Engineer: The target is an EthD domain-containing protein from Pseudomonadota, and the binder is an antibody Fv. The site is awkward: mostly helical, with small alanines lying among charged arginines and lysines, plus a tyrosine and a proline. Small greasy patches want close packing, while the charges want partners. Here are the sequences, with HC for the heavy chain and LC for the light.

Target: MSASLVILATRPPEWSREQFTTWWRSEHADYAKKLPGLAAYRHGEVTFDYDHPEGPAWDGHAVLTFASREVLDAALRSPEWAAAVAHVGKMKGKRIALITDEVDLLARTTR

Starting binder: VH: QVQLVQSGAEVKKPGSSVKVSCKASGYTFTKYLMHWVRQAPGQGLEWMGWIYPEDDNDQYNEKFKGRVTITADKSTSTAYMELSSLRSEDTAVYYCARIHHEASYWGQGTTVTVSS VL: DIQMTQSPSSLSASVGDRVTITCKASQNIRDFLAWYQQKPGKAPKSLISSASKLQSGVPSRFSGSGSGTDFTLTISSLQPEDFATYFCQQLFDGITTFGQGTKVEIK

Modelled complex:
Amino acid sequence: MSASLVILATRPPEWSREQFTTWWRSEHADYAKKLPGLAAYRHGEVTFDYDHPEGPAWDGHAVLTFASREVLDAALRSPEWAAAVAHVGKMKGKRIALITDEVDLLARTTR
Amino acid sequence: QVQLVQSGAEVKKPGSSVKVSCKASGYTFTKYLMHWVRQAPGQGLEWMGWIYPEDDNDQYNEKFKGRVTITADKSTSTAYMELSSLRSEDTAVYYCARIHHEASYWGQGTTVTVSS
Amino acid sequence: DIQMTQSPSSLSASVGDRVTITCKASQNIRDFLAWYQQKPGKAPKSLISSASKLQSGVPSRFSGSGSGTDFTLTISSLQPEDFATYFCQQLFDGITTFGQGTKVEIK
């Protein structure tokens, strides 16, 4: 029943990958950490793109996990979310943001 | 009751600057973005920029590049917008607004007239 | 930037008419859209938030619908006090943009 916001992002062309990763993990992460009901928050830096061996199409991803879809929806309506969206918009990279319902396929099913 | 109260009307000469204040009350000032929006006579609404009083981060509409500065004073819950190198086309009503998709609140507006 | 296109730019209607104003976003903005009413010399007044949520004190003849890219403000029975300009506003990307406005004139 947990729900996650899954983000893929690219850096602006004038930024290095190091500048982007540092900014995203520090300055921007401080905004995202304030989201109400946030249960888990993970970043990944793309180090290889299987379908684009000449260079990754994406620079990184983030997964923000909430206890339920209702908690996630409430977070997206918060002033903290508005501030986070405004902050990431300054960077002007491309992003895909997805809302997902998660099933842990290695966990035992509750009866 | 969220309330945004702006400073009074200004008459300015070309080349000068204007600084408009916006005193906020009825909410936690640092929790929300504060936007500035202007409206020239007979025209639509034009977004100028925002400030996040929590950390003073801001963003401006590129149209105003180098001429607009938005600031916030957390101790007085007051936002400011300063527009420099004024031109006659800057004649407009200037609004502060706490804009949020759940609810938005607007100041009463400050008329700035730039006349040669 | 996300562009907001309103139509029509103006309209004339009689008291009691059903009025429909549309707003189209250049990309999917989900329900991050607001509608405003503005009378000459006054600050914009919030009517609708989150595409369809009626603001406190706004008469029930006003309604909003839509999501994604296409949005509609409806006045079910136009009253004399509804003579005004109406704006849509997107709030999706933090820099916010406005539609150009729709002037509603009473015949």
């Amino acid at each position: 029943m947990s729900a996650s916001l899954v983000i893929l992002a690219t850096r602006p062309p004038e930024w290095s990958r190091e500048q982007f990763t540092t900014w995203w993990r520090s300055e921007h992460a401080d905004y995202a950490k304030k989201l109400p009901g946030l249960a888990a928050y993970r970043h990944g830096e793309v180090t290889f793109d299987y379908d684009h061996p000449e260079g990754p199409a994406w620079d990184g991803h983030a997964v923000l996990t909430f206890a339920s879809r209702e908690v996630l929806d409430a977070a997206l309506r918060s002033p903290e979310w508005a501030a986070a969206v405004a902050h990431v918009g300054k960077m002007k990279g491309k992003r895909i943001a997805l809302i997902t319902d998660e099933v842990d396929l290695l966990a035992r099913t509750t009866r | 009751q969220v309330q945004l109260v702006q400073s009074g009307a200004e008459v300015k000469k070309p080349g000068s600057s204007v600084k408009v204040s916006c005193k906020a009350s009825g909410y936690t000032f640092t929790k929300y973005l504060m936007h500035w929006v202007r409206q020239a006579p007979g025209q639509g609404l034009e977004w100028m920029g925002w400030i996040y009083p929590e950390d003073d981060n801001d963003q401006y509409n590129e149209k105003f590049k180098g001429r607009v500065t938005i600031t916030a004073d957390k101790s007085t819950s007051t936002a400011y917008m300063e527009l420099s190198s004024l031109r006659s086309e800057d004649t407009a009503v200037y609004y502060c607004a706490r804009i949020h998709h759940e609810a938005s609140y607007w100041g009463q507006g400050t008329t700035v007239t730039v006349s040669s | 930037d996300i562009q907001m296109t309103q139509s029509p730019s103006s309209l004339s209607a009689s008291v009691g008419d059903r009025v429909t104003i549309t707003c189209k976003a250049s990309q999917n903005i989900r329900d991050f859209l607001a509608w405003y009413q503005q009378k000459p010399g006054k600050a914009p007044k919030s009517l609708i938030s989150s595409a369809s949520k009626l603001q406190s004190g706004v008469p029930s003849r006003f309604s909003g619908s839509g999501s994604g890219t296409d949005f509609t403000l409806t006045i079910s029975s136009l009253q004399p006090e509804d003579f005004a300009t109406y704006f849509c506003q997107q709030l999706f990307d933090g820099i916010t943009t406005f539609g150009q406005g729709t002037k509603v004139e009473i015949k």

Analyst: Binder residues carry a chain label, target residues don't, and numbering runs sequentially along each chain. Everything here, structures and outcomes alike, is computed at the binding interface, not measured. The starting binder is the first reference, and a design replaces it only if it ranks better.

Engineer: What happens to affinity when HC histidine 100 to arginine, in CDR-H3, is combined with LC arginine 30 to phenylalanine, in CDR-L1?

Analyst: Predicted affinity falls, by a large margin. In the reference, the HC His100 side chain hydrogen-bonds to the backbone of Arg77 and Ser78, while LC Arg30 only grazes Leu76 and Ile99. With both mutations, the model finds no placement it trusts. The new arginine may be repelled by Arg77, but the pair can't be separated.

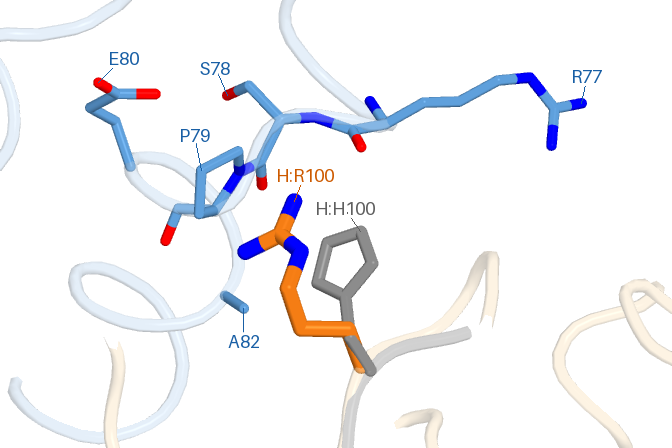
HC histidine 100 to arginine, laid onto the earlier design's pose: old side chain gray, new one orange, and target residues Arg77, Ser78, Pro79, Glu80 and Ala82 blue. Here and below, any dashes link polar atoms that lie close in one sampled model; a bond that most other predictions lack is treated as absent in the text.

Engineer: Next, HC glutamate 54 to aspartate in CDR-H2, with LC serine 50 to alanine in CDR-L2. Harmful or helpful?

Analyst: Harmful, and strongly so, by prediction. Both original residues touch the target only lightly, HC Glu54 at Lys34 and LC Ser50 at Arg77. Aspartate keeps the negative charge on a shorter side chain. Such slight contacts don't explain so large a fall, and the predicted complex loses its definition.

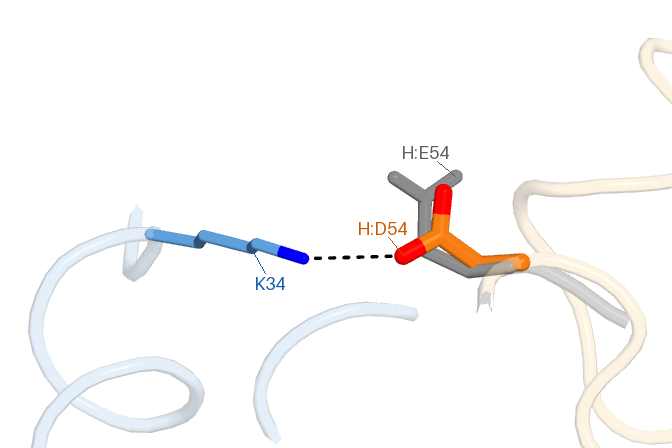
HC glutamate 54 to aspartate, with target residue Lys34.

Engineer: Verdict on HC aspartate 55 to valine, also in CDR-H2?

Analyst: Detrimental, with a large predicted loss. This mutation is alone, so the result belongs to it. HC Asp55 hydrogen-bonds to Tyr31; a valine side chain can't, which probably matters here. The binder no longer settles into a convincing pose.

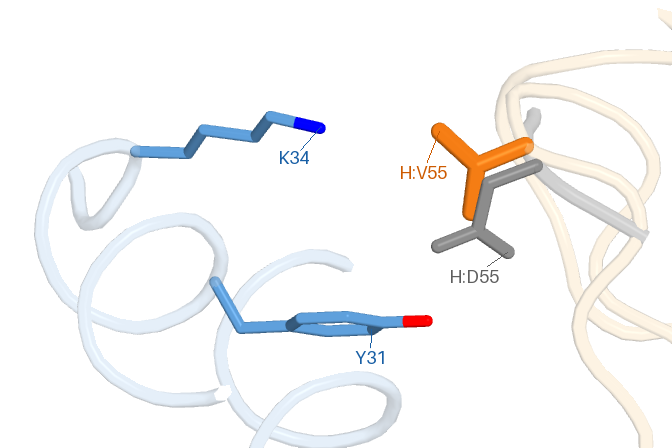
HC aspartate 55 to valine, laid onto the earlier design's pose, with target residues Tyr31 and Lys34.

Engineer: Do HC lysine 31 to tyrosine, in CDR-H1, and HC histidine 101 to glutamate, in CDR-H3, strengthen or weaken binding?

Analyst: They are predicted to weaken it severely. HC Lys31 packs against Pro79 and HC His101 against Arg77, and neither contact can be confirmed afterwards. On charge alone, glutamate ought to suit Arg77, so the contacts don't explain this result or say which mutation is responsible.

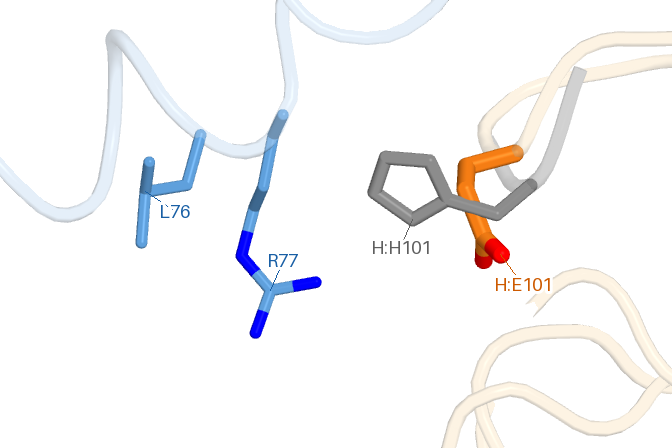
HC histidine 101 to glutamate, laid onto the earlier design's pose, with target residues Leu76 and Arg77.

Engineer: Is HC aspartate 55 to phenylalanine, made with LC phenylalanine 32 to valine in CDR-L1, a gain-of-affinity change?

Analyst: No, predicted affinity drops sharply. Like valine, phenylalanine can't replace the hydrogen bond from HC Asp55 to Tyr31, which fits the earlier loss at that position. LC Phe32 merely brushes Leu76 in the reference. Its change to a smaller side chain may add to the damage, since again no reliable pose emerges.

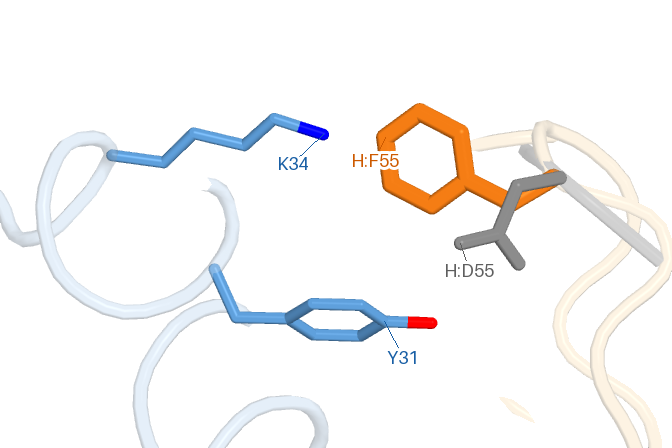
HC aspartate 55 to phenylalanine, laid onto the earlier design's pose, with target residues Tyr31 and Lys34.

Engineer: HC leucine 33 to isoleucine, in CDR-H1, looks conservative. Its effect?

Analyst: Negative, and the predicted loss is large. HC Leu33 packs on Ala86. Isoleucine is equally greasy but branches closer to the backbone, so shape may be what matters against so small a partner. The contacts alone don't account for the size of the effect.

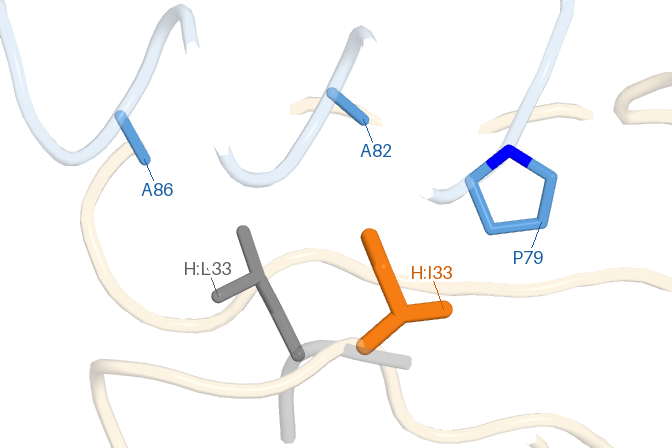
HC leucine 33 to isoleucine, with target residues Pro79, Ala82 and Ala86.

Engineer: What happens to affinity with LC serine 50 to alanine on its own?

Analyst: Predicted affinity rises, and this design becomes the reference. LC Ala50 gives up the faint contact with Arg77, while elsewhere HC Lys31 gains a salt bridge with Glu80. That new charge pair may help, though how the mutation brings it about isn't clear. The result also shifts suspicion for the earlier failed pair toward HC glutamate 54 to aspartate, or toward the combination.

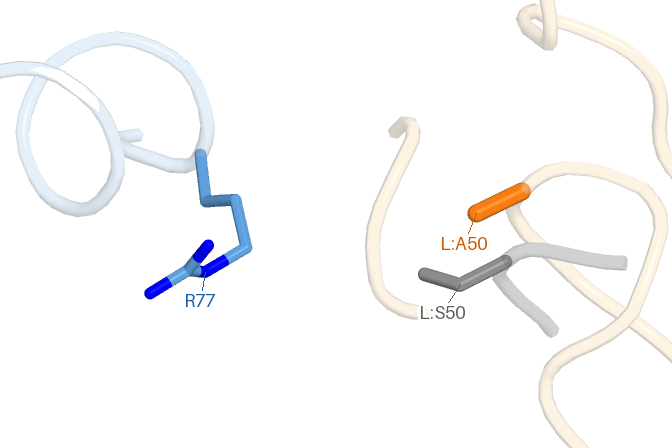
LC serine 50 to alanine, with target residue Arg77.

Engineer: On that reference, are HC aspartate 55 to tyrosine and LC aspartate 93 to arginine, in CDR-L3, harmful or helpful?

Analyst: Harmful, with another large predicted loss. Tyrosine can form hydrogen bonds, yet the HC Asp55 link to Tyr31 isn't recovered in any dependable pose. Tyrosine's bulk may be the trouble. LC Asp93 only skims Val85 and Gly89, but its change reverses a charge, so it can't be cleared.

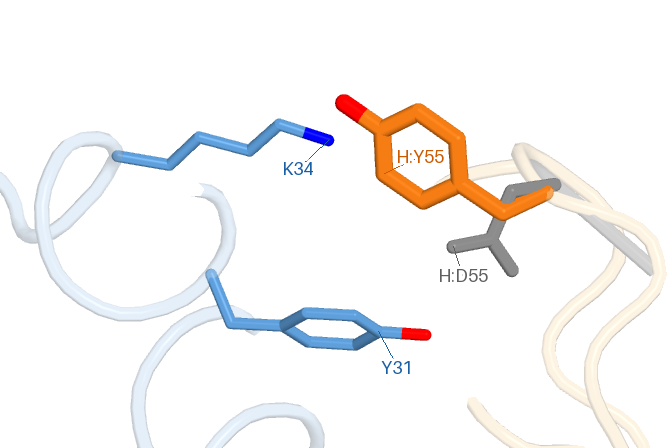
HC aspartate 55 to tyrosine, laid onto the earlier design's pose, with target residues Tyr31 and Lys34.

Engineer: Verdict on HC tyrosine 52 to phenylalanine plus HC aspartate 55 to lysine, both in CDR-H2?

Analyst: Detrimental, again by a wide predicted margin. HC Tyr52 packs on Tyr31 and Ala83, and phenylalanine would keep that aromatic ring. Lysine replaces a short negative side chain with a long positive one, so it's the likelier culprit, though this pair doesn't prove it. The model can't place the complex with confidence.

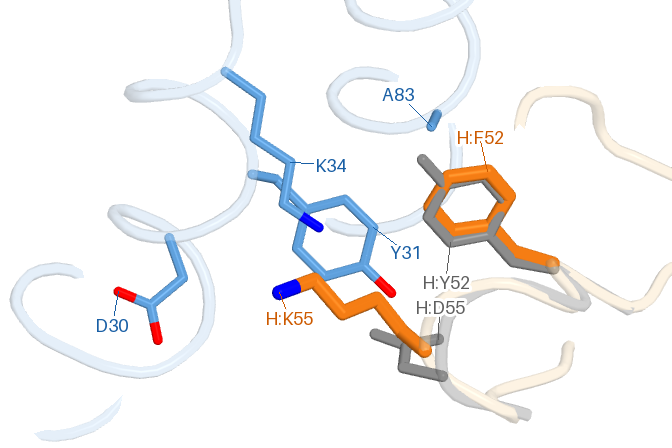
HC tyrosine 52 to phenylalanine and HC aspartate 55 to lysine, laid onto the earlier design's pose, with target residues Asp30, Tyr31, Lys34 and Ala83.

Engineer: Is LC glycine 94 to leucine, in CDR-L3, predicted to strengthen or weaken binding?

Analyst: Predicted to weaken it, heavily. LC Gly94 lightly touches Val85 and Ala86. Leucine's greasy character should suit them, but its added bulk may not fit in this reference. The mutation is alone, so the lost pose can be put down to it, in this context at least.

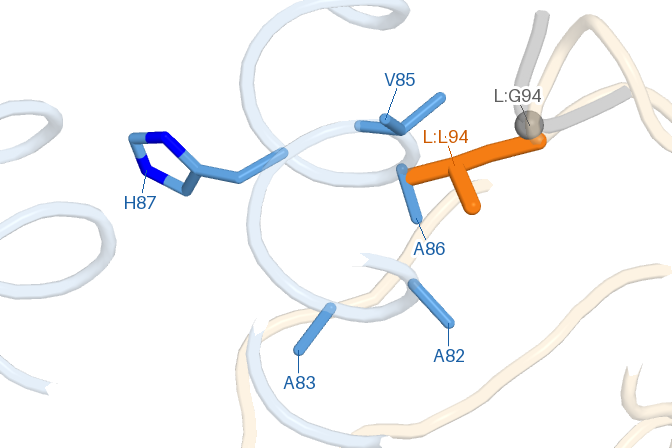
LC glycine 94 to leucine, laid onto the earlier design's pose, with target residues Ala82, Ala83, Val85, Ala86 and His87.

Engineer: Is HC tyrosine 52 to asparagine, with HC glutamine 59 to leucine, a gain-of-affinity change? Both are in CDR-H2.

Analyst: No, predicted affinity is reduced, plainly rather than drastically. HC Asn52 only grazes Tyr31 and Ala83, where tyrosine packs firmly. HC Leu59 still packs on Lys90, as glutamine does, but HC Trp50 loses its own packing there. Losing the aromatic ring at 52 is a reasonable explanation, though the two mutations arrive together.

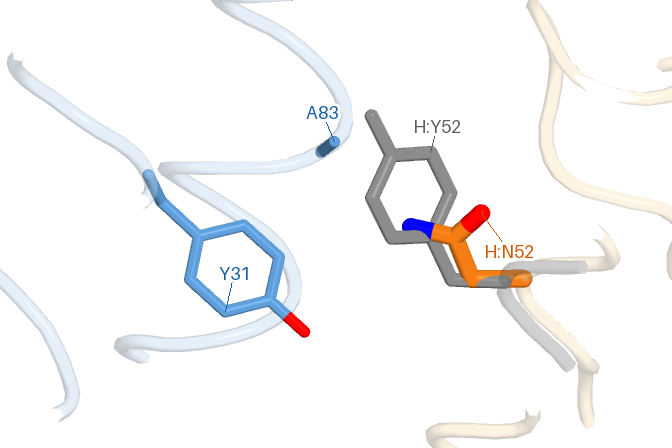
HC tyrosine 52 to asparagine, with target residues Tyr31 and Ala83.

Engineer: And HC tryptophan 50 to tyrosine, in CDR-H2, with HC histidine 100 to aspartate, in CDR-H3? The effect?

Analyst: Positive, by prediction, so this design is the new reference. HC Tyr50 keeps its packing on Ala86 but leaves Lys90. HC Asp100 makes no lasting contact, so the hydrogen bonds to the backbone of Arg77 and Ser78 go. So do two salt bridges, HC Lys31 with Glu80 and HC Glu54 with Lys34. In return, the HC Gln59 side chain hydrogen-bonds to the backbone of Ala86, and HC His101 packs on Arg77. LC Arg30 now sits near Arg69, a like charge. The smaller ring at 50 may allow a better fit, but the gain belongs to the pair.

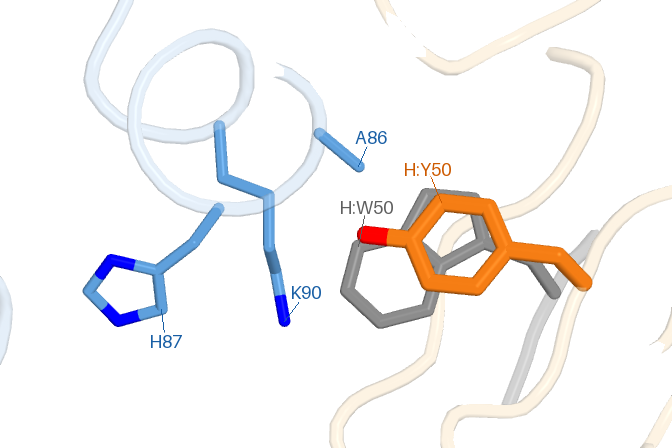
HC tryptophan 50 to tyrosine, with target residues Ala86, His87 and Lys90.

Engineer: What happens to affinity with HC glutamate 102 to valine, in CDR-H3?

Analyst: Predicted affinity falls, clearly but not catastrophically. HC Glu102 forms a salt bridge with Arg77; valine only brushes it. An uncharged side chain can't pair with that arginine, the likely reason for the loss. This mutation stands alone.

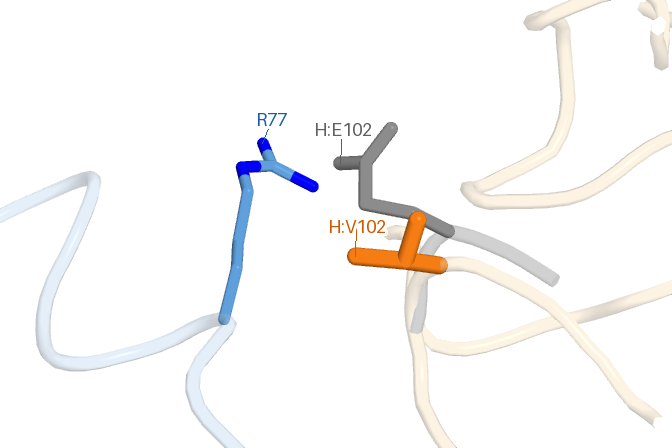
HC glutamate 102 to valine, with target residue Arg77.

Engineer: Are HC tyrosine 32 to leucine, in CDR-H1, and HC tyrosine 50 to glutamine, in CDR-H2, harmful or helpful?

Analyst: Harmful, and the predicted loss is large. HC Tyr32 packs on Pro79 and HC Tyr50 on Ala86. Both mutations remove an aromatic ring, which may leave these surfaces poorly covered. No trustworthy pose remains to show which loss matters more.

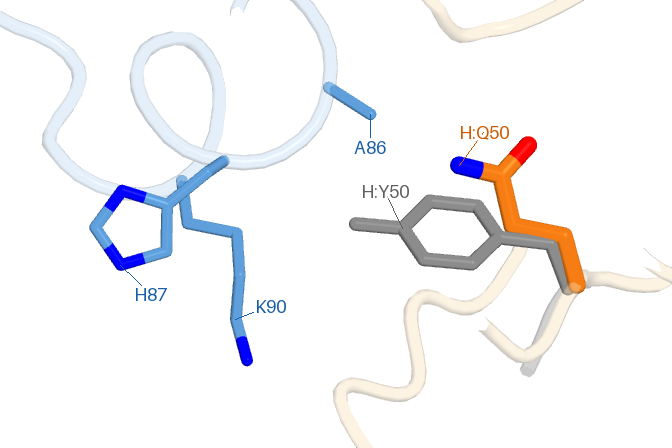
HC tyrosine 50 to glutamine, laid onto the earlier design's pose, with target residues Ala86, His87 and Lys90.

Engineer: Verdict on HC glutamate 54 to proline with LC arginine 30 to serine?

Analyst: Neutral: predicted binding is about the same, and the reference stays. HC Glu54 only grazes Lys34, and proline makes no steady contact. LC Arg30 has a salt bridge with Asp73 but sits close to Arg69; serine loses both the attraction and the repulsion, which may roughly cancel. HC Asn57 also gains a hydrogen bond to Tyr31 and packs on it.

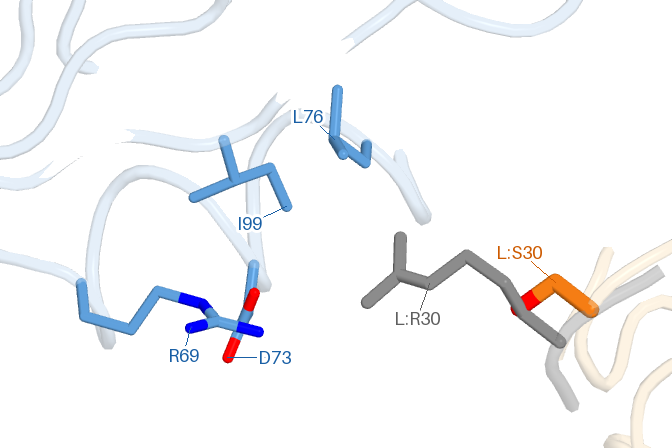
LC arginine 30 to serine, with target residues Arg69, Asp73, Leu76 and Ile99.

Engineer: Are HC tyrosine 32 to glycine and LC aspartate 31 to glutamate, in CDR-L1, predicted to strengthen or weaken binding?

Analyst: To weaken it, by a large margin. Glycine has no side chain to cover Pro79, where HC Tyr32 packs, so that is a plausible cause. LC Asp31 makes only light contact with Arg77 in this reference, and glutamate keeps its charge. Still, the mutations come together, and the pose is too uncertain to divide the blame.

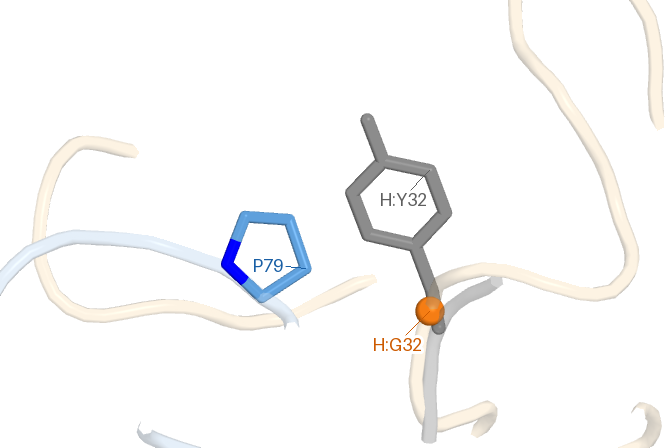
HC tyrosine 32 to glycine, with target residue Pro79.

Engineer: Is LC alanine 50 to serine, made with LC glycine 94 to leucine, a gain-of-affinity change?

Analyst: Yes, predicted affinity improves, and this design becomes the reference. LC Leu94 now packs on Ala82, Val85 and Ala86, where glycine only grazes them. LC Ser50 returns to a light touch on Arg77, HC Asn57 packs on Ala86, and LC Phe32 packs on Arg77. The costs are HC Leu33's packing on Ala83, the HC Asp58 backbone hydrogen bond to Lys90, and HC Gln59's hydrogen bond to the Ala86 backbone. Greasy cover over small residues is the likely benefit. Leucine 94 fails alone in the earlier reference, so either the changed heavy chain or the serine may make room for it.

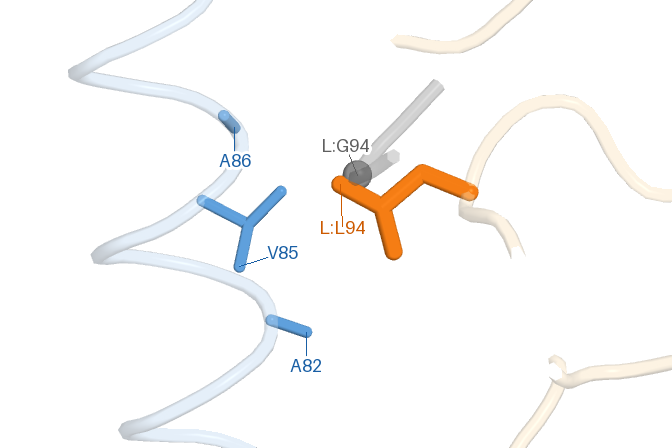
LC glycine 94 to leucine, with target residues Ala82, Val85 and Ala86.

Engineer: So which design ends up on top?

Analyst: This last one, predicted to be far better than the start. It differs by HC Tyr50, HC Asp100 and LC Leu94; LC 50 is back to serine.

Final binder: VH: QVQLVQSGAEVKKPGSSVKVSCKASGYTFTKYLMHWVRQAPGQGLEWMGYIYPEDDNDQYNEKFKGRVTITADKSTSTAYMELSSLRSEDTAVYYCARIDHEASYWGQGTTVTVSS VL: DIQMTQSPSSLSASVGDRVTITCKASQNIRDFLAWYQQKPGKAPKSLISSASKLQSGVPSRFSGSGSGTDFTLTISSLQPEDFATYFCQQLFDLITTFGQGTKVEIK

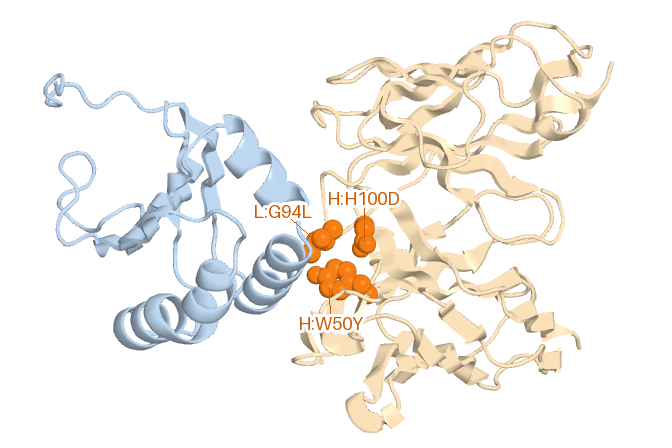
The whole final complex, with the target pale blue, the binder pale orange, and the side chains that differ from the start shown as orange spheres.

Engineer: What does this target want from a binder?

Analyst: The predictions favor a short, negatively charged side chain at HC 55, bonded to Tyr31. Valine fails there alone, and phenylalanine, tyrosine and lysine fail in pairs. They also favor aromatic rings at HC 32 over Pro79 and at HC 52 over Tyr31 and Ala83, though every test at those two positions is paired. HC 33 should stay leucine, now packed on Ala82; even isoleucine is costly.

Around Ala86, tyrosine at HC 50 appears in a winning pair and glutamine in a losing one, so a mid-sized ring looks sensible. Leucine at LC 94 covers the alanines and Val85, but only in the later context.

Arg77 wants negative or aromatic company: LC Asp31 forms a salt bridge with it in the final design, while HC His101 and LC Phe32 pack on it. HC Glu102 is worth keeping, since valine there weakens predicted binding, even though glutamate isn't among the final design's steady contacts. Adding positive charge nearby, as with arginine at HC 100, is best avoided, though that evidence comes from a pair.

LC 30 seems more forgiving of serine, and LC 50 shows no settled preference between serine and alanine. Whether any of these designs really binds remains unknown.